Mutating a minibinder against a putative pre-16S rRNA nuclease

The target is a putative pre-16S rRNA nuclease from Desulfovibrionales.

Target sequence: MMKYLAVDYGEKRVGLAVSDPAGKLAFPFKTLHNHGKKALADELVALMDEHAVDAVVIGLPVPEQGLSTDQALNAVAEAPEDSTLVMRQIRNLAASLARRTDRPILFEDETLSSFDAEETLKARGLSGTALAEVVDQQAAVHILETYLARGENL

Starting binder sequence: SDDDDEELLATFILMLIRLEKILKKGDKESYEFGVEFIEEWVAENLSKSERKDLDELFEELEESDEKSFREIEDKMIKEFRKVMRRRRRRR

The predicted pose of the binder on its target:
């Protein structure tokens, strides 16, 4: 049984989701402000310690899924130039995490994310900045749901 | 800050939306876990005095079915907004 933290990386904001201790459900958690890879890695490890998280799943804008940390880092290094900045930042974050924790660092493809929930969120009174922050968290939820569904089939 | 408080409200609403999906699937064990997860999250982010009315609503939420969920959800969102408004006025 493993509890997961999922990360939707962005240059300014980082959306987070967490699973239950059995690793069956994904819930939105919070949005962090990105102040650089070292600060972000420190914040993520602190959150994982505080909330008893066993592993981290980082979303990748690539088609490869289920990769080991080494395979994912190689895929990031070979990414096309237009996606290279974000992929390089994700690689650097993963490396920073690997230096700070023995927890598994896992990756999941985020390119097929859907936000059918926008109208539902607006109906409950969300708008503007608050809506944007929830979209980041929902992206992290989707990353985690996709990852958990793979494990359920295996 | 006001931005932090708006994020808390947004996260809370998204949690309730996801809890409703679990309820509709009929997974009672997951629903009970989801209610407990949200309640714990609220306790981490709101003070005891701030969450007093919400704590009572969590008891109703635990026993909700599909018919009662939306009414309780609406009440919970309204209470959370009241807390956020009080914080903003006091700043």
């Amino acid at each position: 049984m493993m509890k997961y933290l999922a990360v939707d990386y962005g240059e300014k904001r980082v959306g987070l989701a967490v699973s239950d201790p059995a690793g069956k459900l994904a819930f939105p958690f919070k949005t962090l402000h990105n102040h650089g890879k070292k600060a972000l890695a420190d914040e993520l490890v602190a959150l994982m310690d505080e909330h008893a998280v066993d592993a981290v799943v980082i979303g990748l804008p690539v088609p490869e899924q289920g990769l080991s940390t080494d395979q994912a880092l190689n895929a990031v290094a070979e990414a096309p130039e237009d996606s290279t900045l974000v992929m390089r930042q994700i690689r650097n974050l993963a490396a920073s995490l690997a230096r700070r924790t023995d927890r598994p660092i896992l990756f999941e493809d985020e390119t097929l994310s859907s936000f059918d929930a926008e109208e539902t969120l607006k109906a409950r009174g969300l708008s503007g900045t608050a809506l944007a922050e929830v979209v980041d968290q929902q992206a992290a939820v989707h990353i985690l749901e996709t990852y958990l569904a793979r494990g359920e089939n295996l | 800050s006001d931005d932090d408080d708006e994020e808390l409200l947004a996260t809370f609403i998204l949690m309730l939306i996801r809890l409703e999906k679990i309820l509709k699937k009929g997974d009672k064990e997951s629903y009970e876990f989801g209610v407990e997860f949200i309640e714990e999250w609220v306790a981490e982010n709101l003070s005891k005095s701030e969450r007093k009315d919400l704590d009572e609503l969590f008891e109703e939420l635990e026993e909700s079915d599909e018919k009662s969920f939306r009414e309780i959800e609406d009440k919970m969102i309204k209470e959370f907004r009241k807390v956020m408004r009080r914080r903003r006025r006091r700043r």

All structures and changes in binding described here are computed predictions, and none has been confirmed by measurement.

Trial 1 applies F37Y/R70K to the starting binder, the first template, and predicted binding is essentially unchanged. In the binder's second helix, Tyr37 rests on the target's Val18 and Phe27 just as Phe37 does. In the fourth helix, Lys70 keeps a positive charge near the target's Arg124. Both mutations preserve the local chemistry, and the template stays.

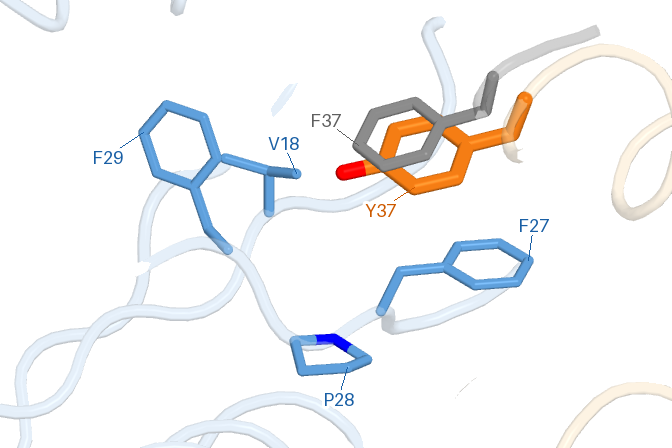
F37Y beside target Val18, Phe27, Pro28 and Phe29, with the old side chain gray, the new one orange and target residues blue. Each close-up shows one of several predicted models, with close polar atoms joined by dashes; the text goes by what most predictions agree on, which may be fewer bonds.

Trial 2, T11V/I17Q, gives a poorer predicted binder and is dropped. Both positions lie in the binder's first helix. Thr11 touches the target's Pro28 and hydrogen-bonds to Gln137, whereas valine, lacking a hydroxyl, meets only Val134. Gln17 gains a hydrogen bond to the target's Thr120 but gives up isoleucine's packing against Leu121 and Arg124. Either loss could be responsible.

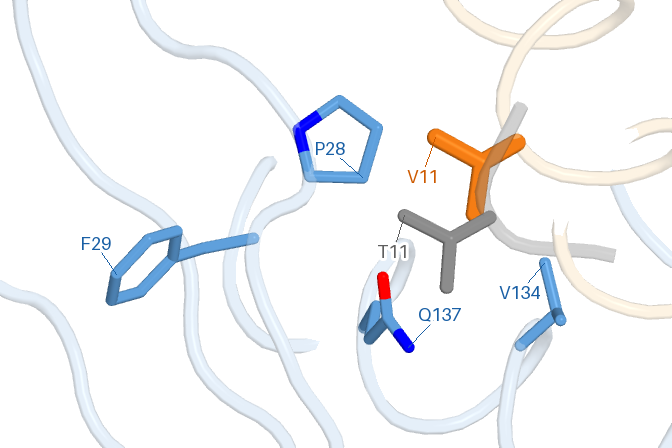
T11V with target Pro28, Phe29, Val134 and Gln137.

Trial 3, A10P/E73K, is computed to be unfavorable and is set aside. Pro10 keeps alanine's contacts with the target's Leu126, Ala130 and Val134, though proline tends to strain a helix. Lys73 replaces a salt bridge to the target's Arg124 with a like charge. The binder's Asp74 picks up that arginine while its Glu20 lets go. Strain and repulsion are both plausible causes.

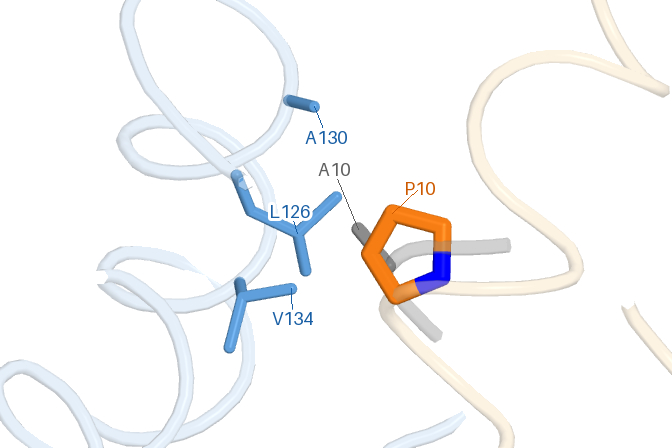
A10P with target Leu126, Ala130 and Val134.

With L14F/I17L in trial 4, the modelled interaction holds about level, so the template remains. Phe14 retains leucine's contacts with the target's Pro28, Val134 and Gln138 and also reaches Ala117 and Gln137. Leu17 keeps Thr120 but loses Leu121 and Arg124. A gain at one position may offset a loss at the other, or both may matter little.

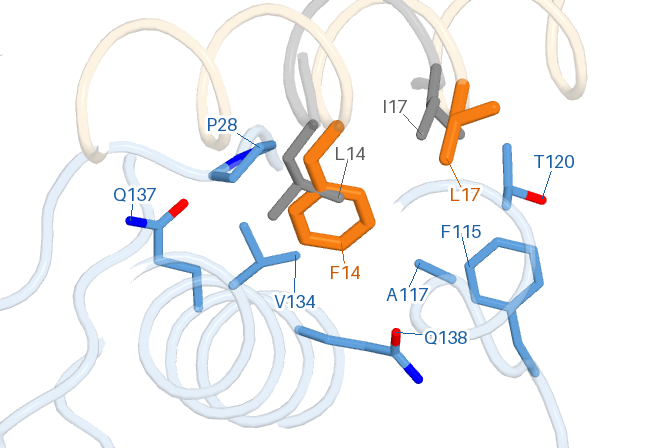
L14F/I17L with target Pro28, Phe115, Ala117, Thr120, Val134, Gln137 and Gln138.

Trial 5 makes the single mutation F37K, and predicted binding is far weaker, so it is discarded. The complex cannot be modelled with confidence, leaving the lysine's contacts unknown. Since tyrosine is tolerated here, the target's Val18 and Phe27 probably need a broad nonpolar surface against them, which a flexible, charged chain supplies poorly.

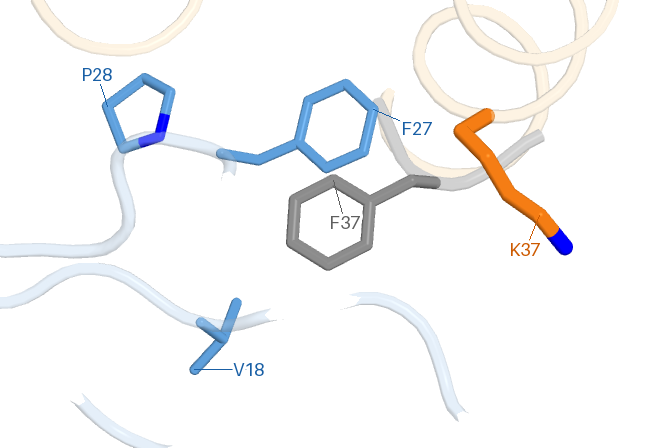
F37K with target Val18, Phe27 and Pro28.

Trial 6, A10R/I13L, is inferior by the score and is not kept. In the template, Ala10 fits against the target's Leu126, Ala130 and Val134, while Ile13 lies on Arg124 and Leu126. The variant's placement is too uncertain to read new contacts from it. A long, charged arginine may crowd the alanine's site, but an effect of Leu13 cannot be excluded.

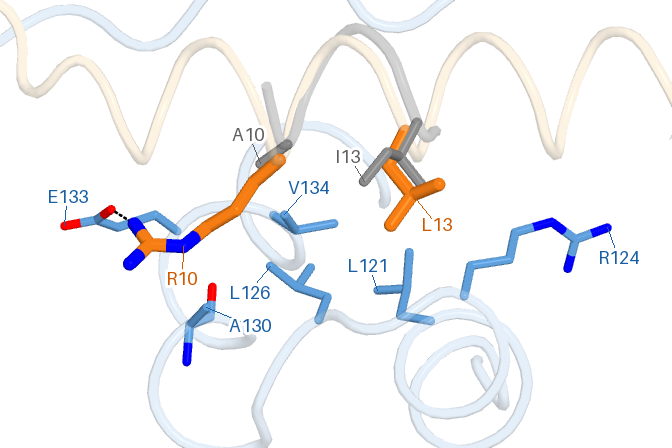
A10R/I13L with target Leu121, Arg124, Leu126, Ala130, Glu133 and Val134.

In trial 7, M15I/R81F is computed to be roughly neutral, and the template stands. Ile15 takes over methionine's nonpolar contact with the target's Pro28. Arg81, in the binder's fourth helix, donates hydrogen bonds to the backbone of the target's Arg124 and Gly125, whereas Phe81 finds no lasting partner. Those bonds appear dispensable, at least in this combination.

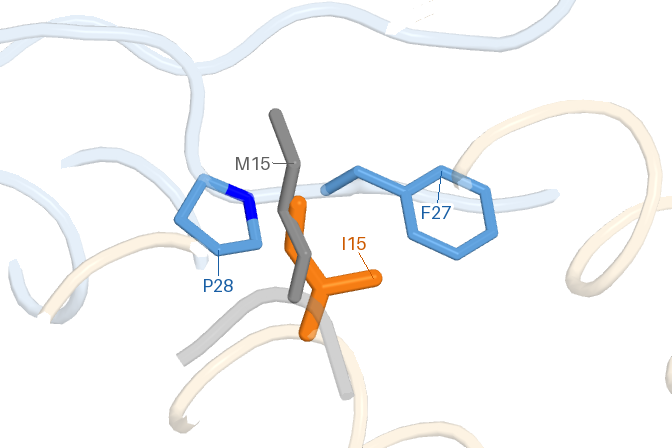
M15I with target Phe27 and Pro28.

Trial 8 introduces E20K/I22T, and the modelled interaction gets weaker, so neither is retained. Reversing the charge at binder position 20 removes a salt bridge to the target's Arg124, although the binder's Asp74 forms one instead. Thr22 still touches the target's Leu25, but with less nonpolar surface than isoleucine. The trial does not separate these effects.

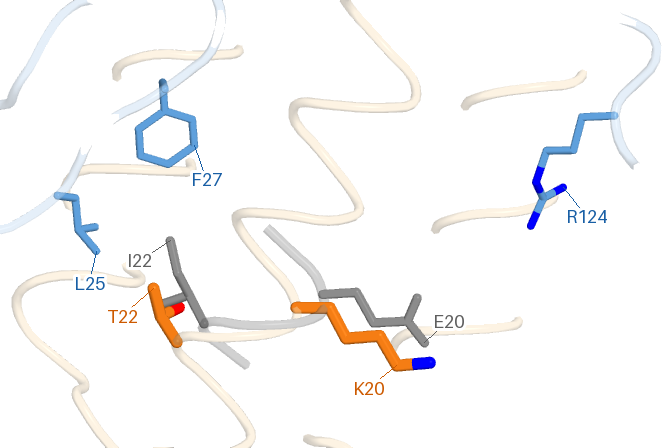
E20K/I22T with target Leu25, Phe27 and Arg124.

Trial 9, E7T/S30D, yields a better predicted binder, which becomes the template. The binder's Glu7 hydrogen-bonds to the target's Thr31 but holds a negative charge close to Glu133. Thr7 gives up Thr31 and hydrogen-bonds to Glu133 instead. In the second helix, Asp30 keeps serine's contact with the target's Leu25 and adds a salt bridge to Lys24. Relieving a repulsion and adding an attraction could each help, and their shares are unknown.

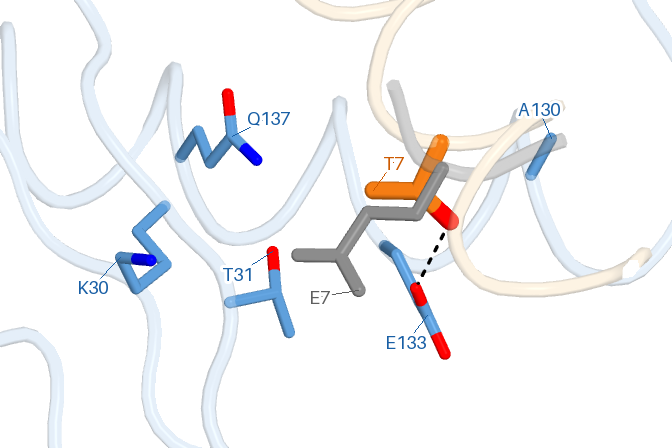
E7T with target Lys30, Thr31, Ala130, Glu133 and Gln137.

Trial 10 adds D3N to this new template, and predicted binding stays about the same, so it is not adopted. Asp3, near the binder's amino terminus, has no persistent contact with the target. Asn3 hydrogen-bonds to the backbone of the target's Thr31. A bond at an exposed helix end may earn little because water competes for the same groups.

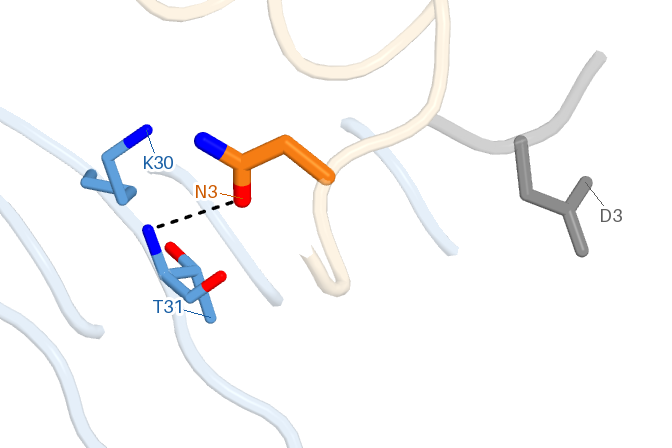
D3N with target Lys30 and Thr31, the old binder overlaid on the new pose.

R18K, in trial 11, is about equal by the score and leaves the template in place. Like arginine, Lys18 forms a salt bridge with the target's Glu145 and a hydrogen bond to the backbone of Ala26. Its packing shifts from Val141 to Phe27. Either long, positive side chain seems able to serve here.

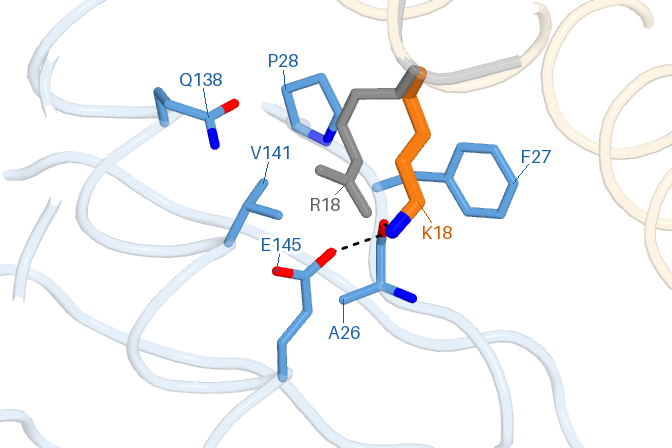
R18K with target Ala26, Phe27, Pro28, Gln138, Val141 and Glu145.

Trial 12, M15K/E44K, is computed to be strongly unfavorable and is abandoned. Lys15 still lies against the target's Pro28 and adds a hydrogen bond to its backbone. In the second helix, Lys44 settles against the target's His51, which Glu44 only grazes. These contacts do not explain the decline. One possibility is the cost of partly burying a charge where methionine and isoleucine both fit, but Lys44 may also contribute.

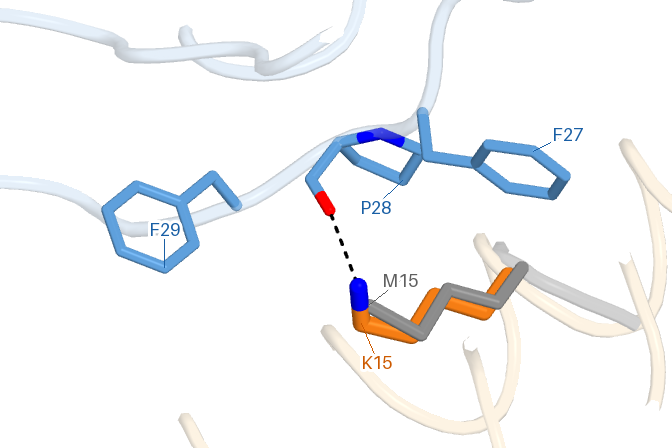
M15K with target Phe27, Pro28 and Phe29.

Trial 13 makes A10S alone, and predicted binding is weaker, so alanine stays. Ser10 keeps contact with the target's Val134 but loses Leu126 and Ala130, and the binder's Ile17 slips off Leu121. A hydroxyl probably suits this nonpolar patch poorly. The proline and arginine variants, though each carries another mutation, are also consistent with a preference for a small, nonpolar, helix-friendly residue.

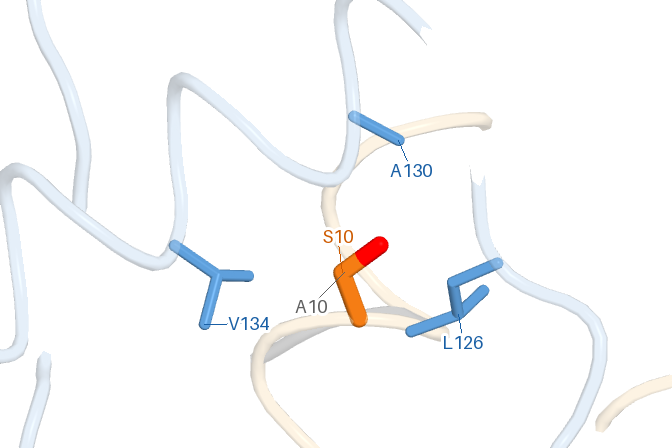
A10S with target Leu126, Ala130 and Val134.

Trial 14, F33I, is superior by the score and supplies the next template. Phe33, in the binder's second helix, only brushes the target's Asp20 and Leu25, while Ile33 nestles against both and against Lys24. The binder's Glu29 also gains a salt bridge to Lys24, though its Arg18 loses the hydrogen bond to Ala26. The smaller, branched side chain likely lets the helix sit more snugly against this target loop.

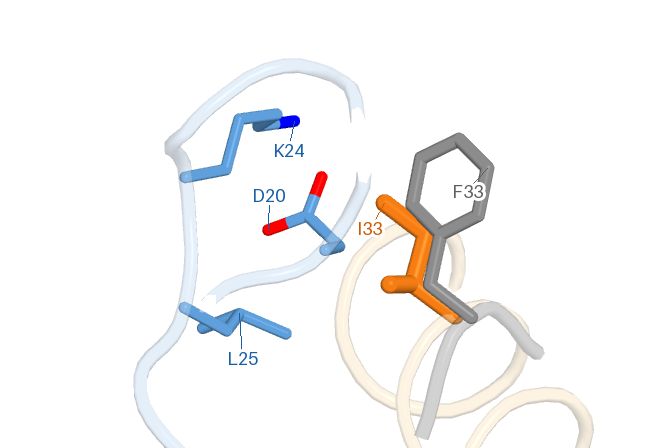
F33I with target Asp20, Lys24 and Leu25.

With T7I in trial 15, the modelled interaction gets weaker, and the mutation is left out. Ile7 touches the target's Ala130 and Glu133 but cannot make threonine's hydrogen bond to Glu133. The binder's Arg18 regains its bond to Ala26, evidently without making up the difference. This suggests that Thr7 contributes through its hydroxyl, beyond simply lacking glutamate's charge.

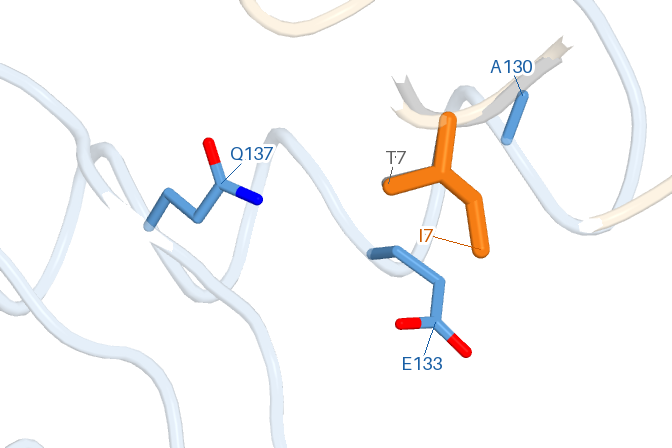
T7I with target Ala130, Glu133 and Gln137.

The best design overall is the template from trial 14, carrying E7T/S30D/F33I. It is a far better predicted binder than the start, and its interface is modelled with confidence.

Final binder sequence: SDDDDETLLATFILMLIRLEKILKKGDKEDYEIGVEFIEEWVAENLSKSERKDLDELFEELEESDEKSFREIEDKMIKEFRKVMRRRRRRR

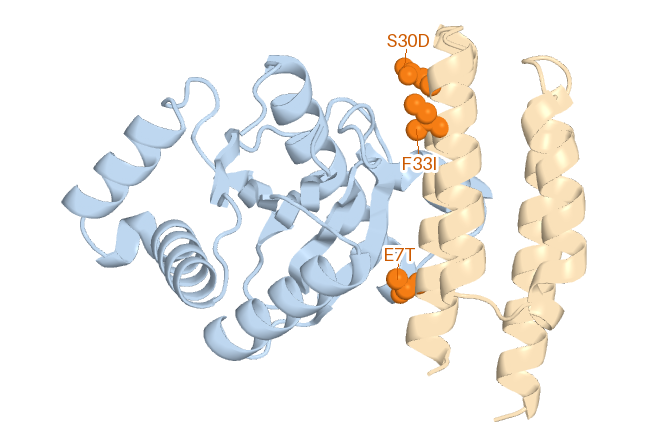
The whole final complex, with the target pale blue, the binder pale orange and side chains that differ from the start as orange spheres.

Against this target, the predictions favor a largely nonpolar face on the binder's first helix. Ala10 fits the patch formed by target Leu126, Ala130 and Val134, while binder Ile13, Leu14, Met15 and Ile17 cover a surface that includes target Pro28, Phe115, Leu121 and Leu126. On the second helix, they favor isoleucine at position 33 against the target's Asp20, Lys24 and Leu25, and an aromatic ring at position 37 over Val18 and Phe27.

Around this core, the favored design matches polar groups to the target: binder Thr7 to Glu133, Thr11 to Gln137, arginine or lysine at 18 to Glu145, Glu29 and Asp30 to Lys24, and Glu73 to Arg124. The clearest binder mutations to avoid are lysine at 37, serine at 10 and isoleucine at 7. Paired mutations also caution against proline or arginine at 10, glutamine at 17, valine at 11, threonine at 22, and lysine at 15, 20, 44 or 73, although none of these is isolated as a cause.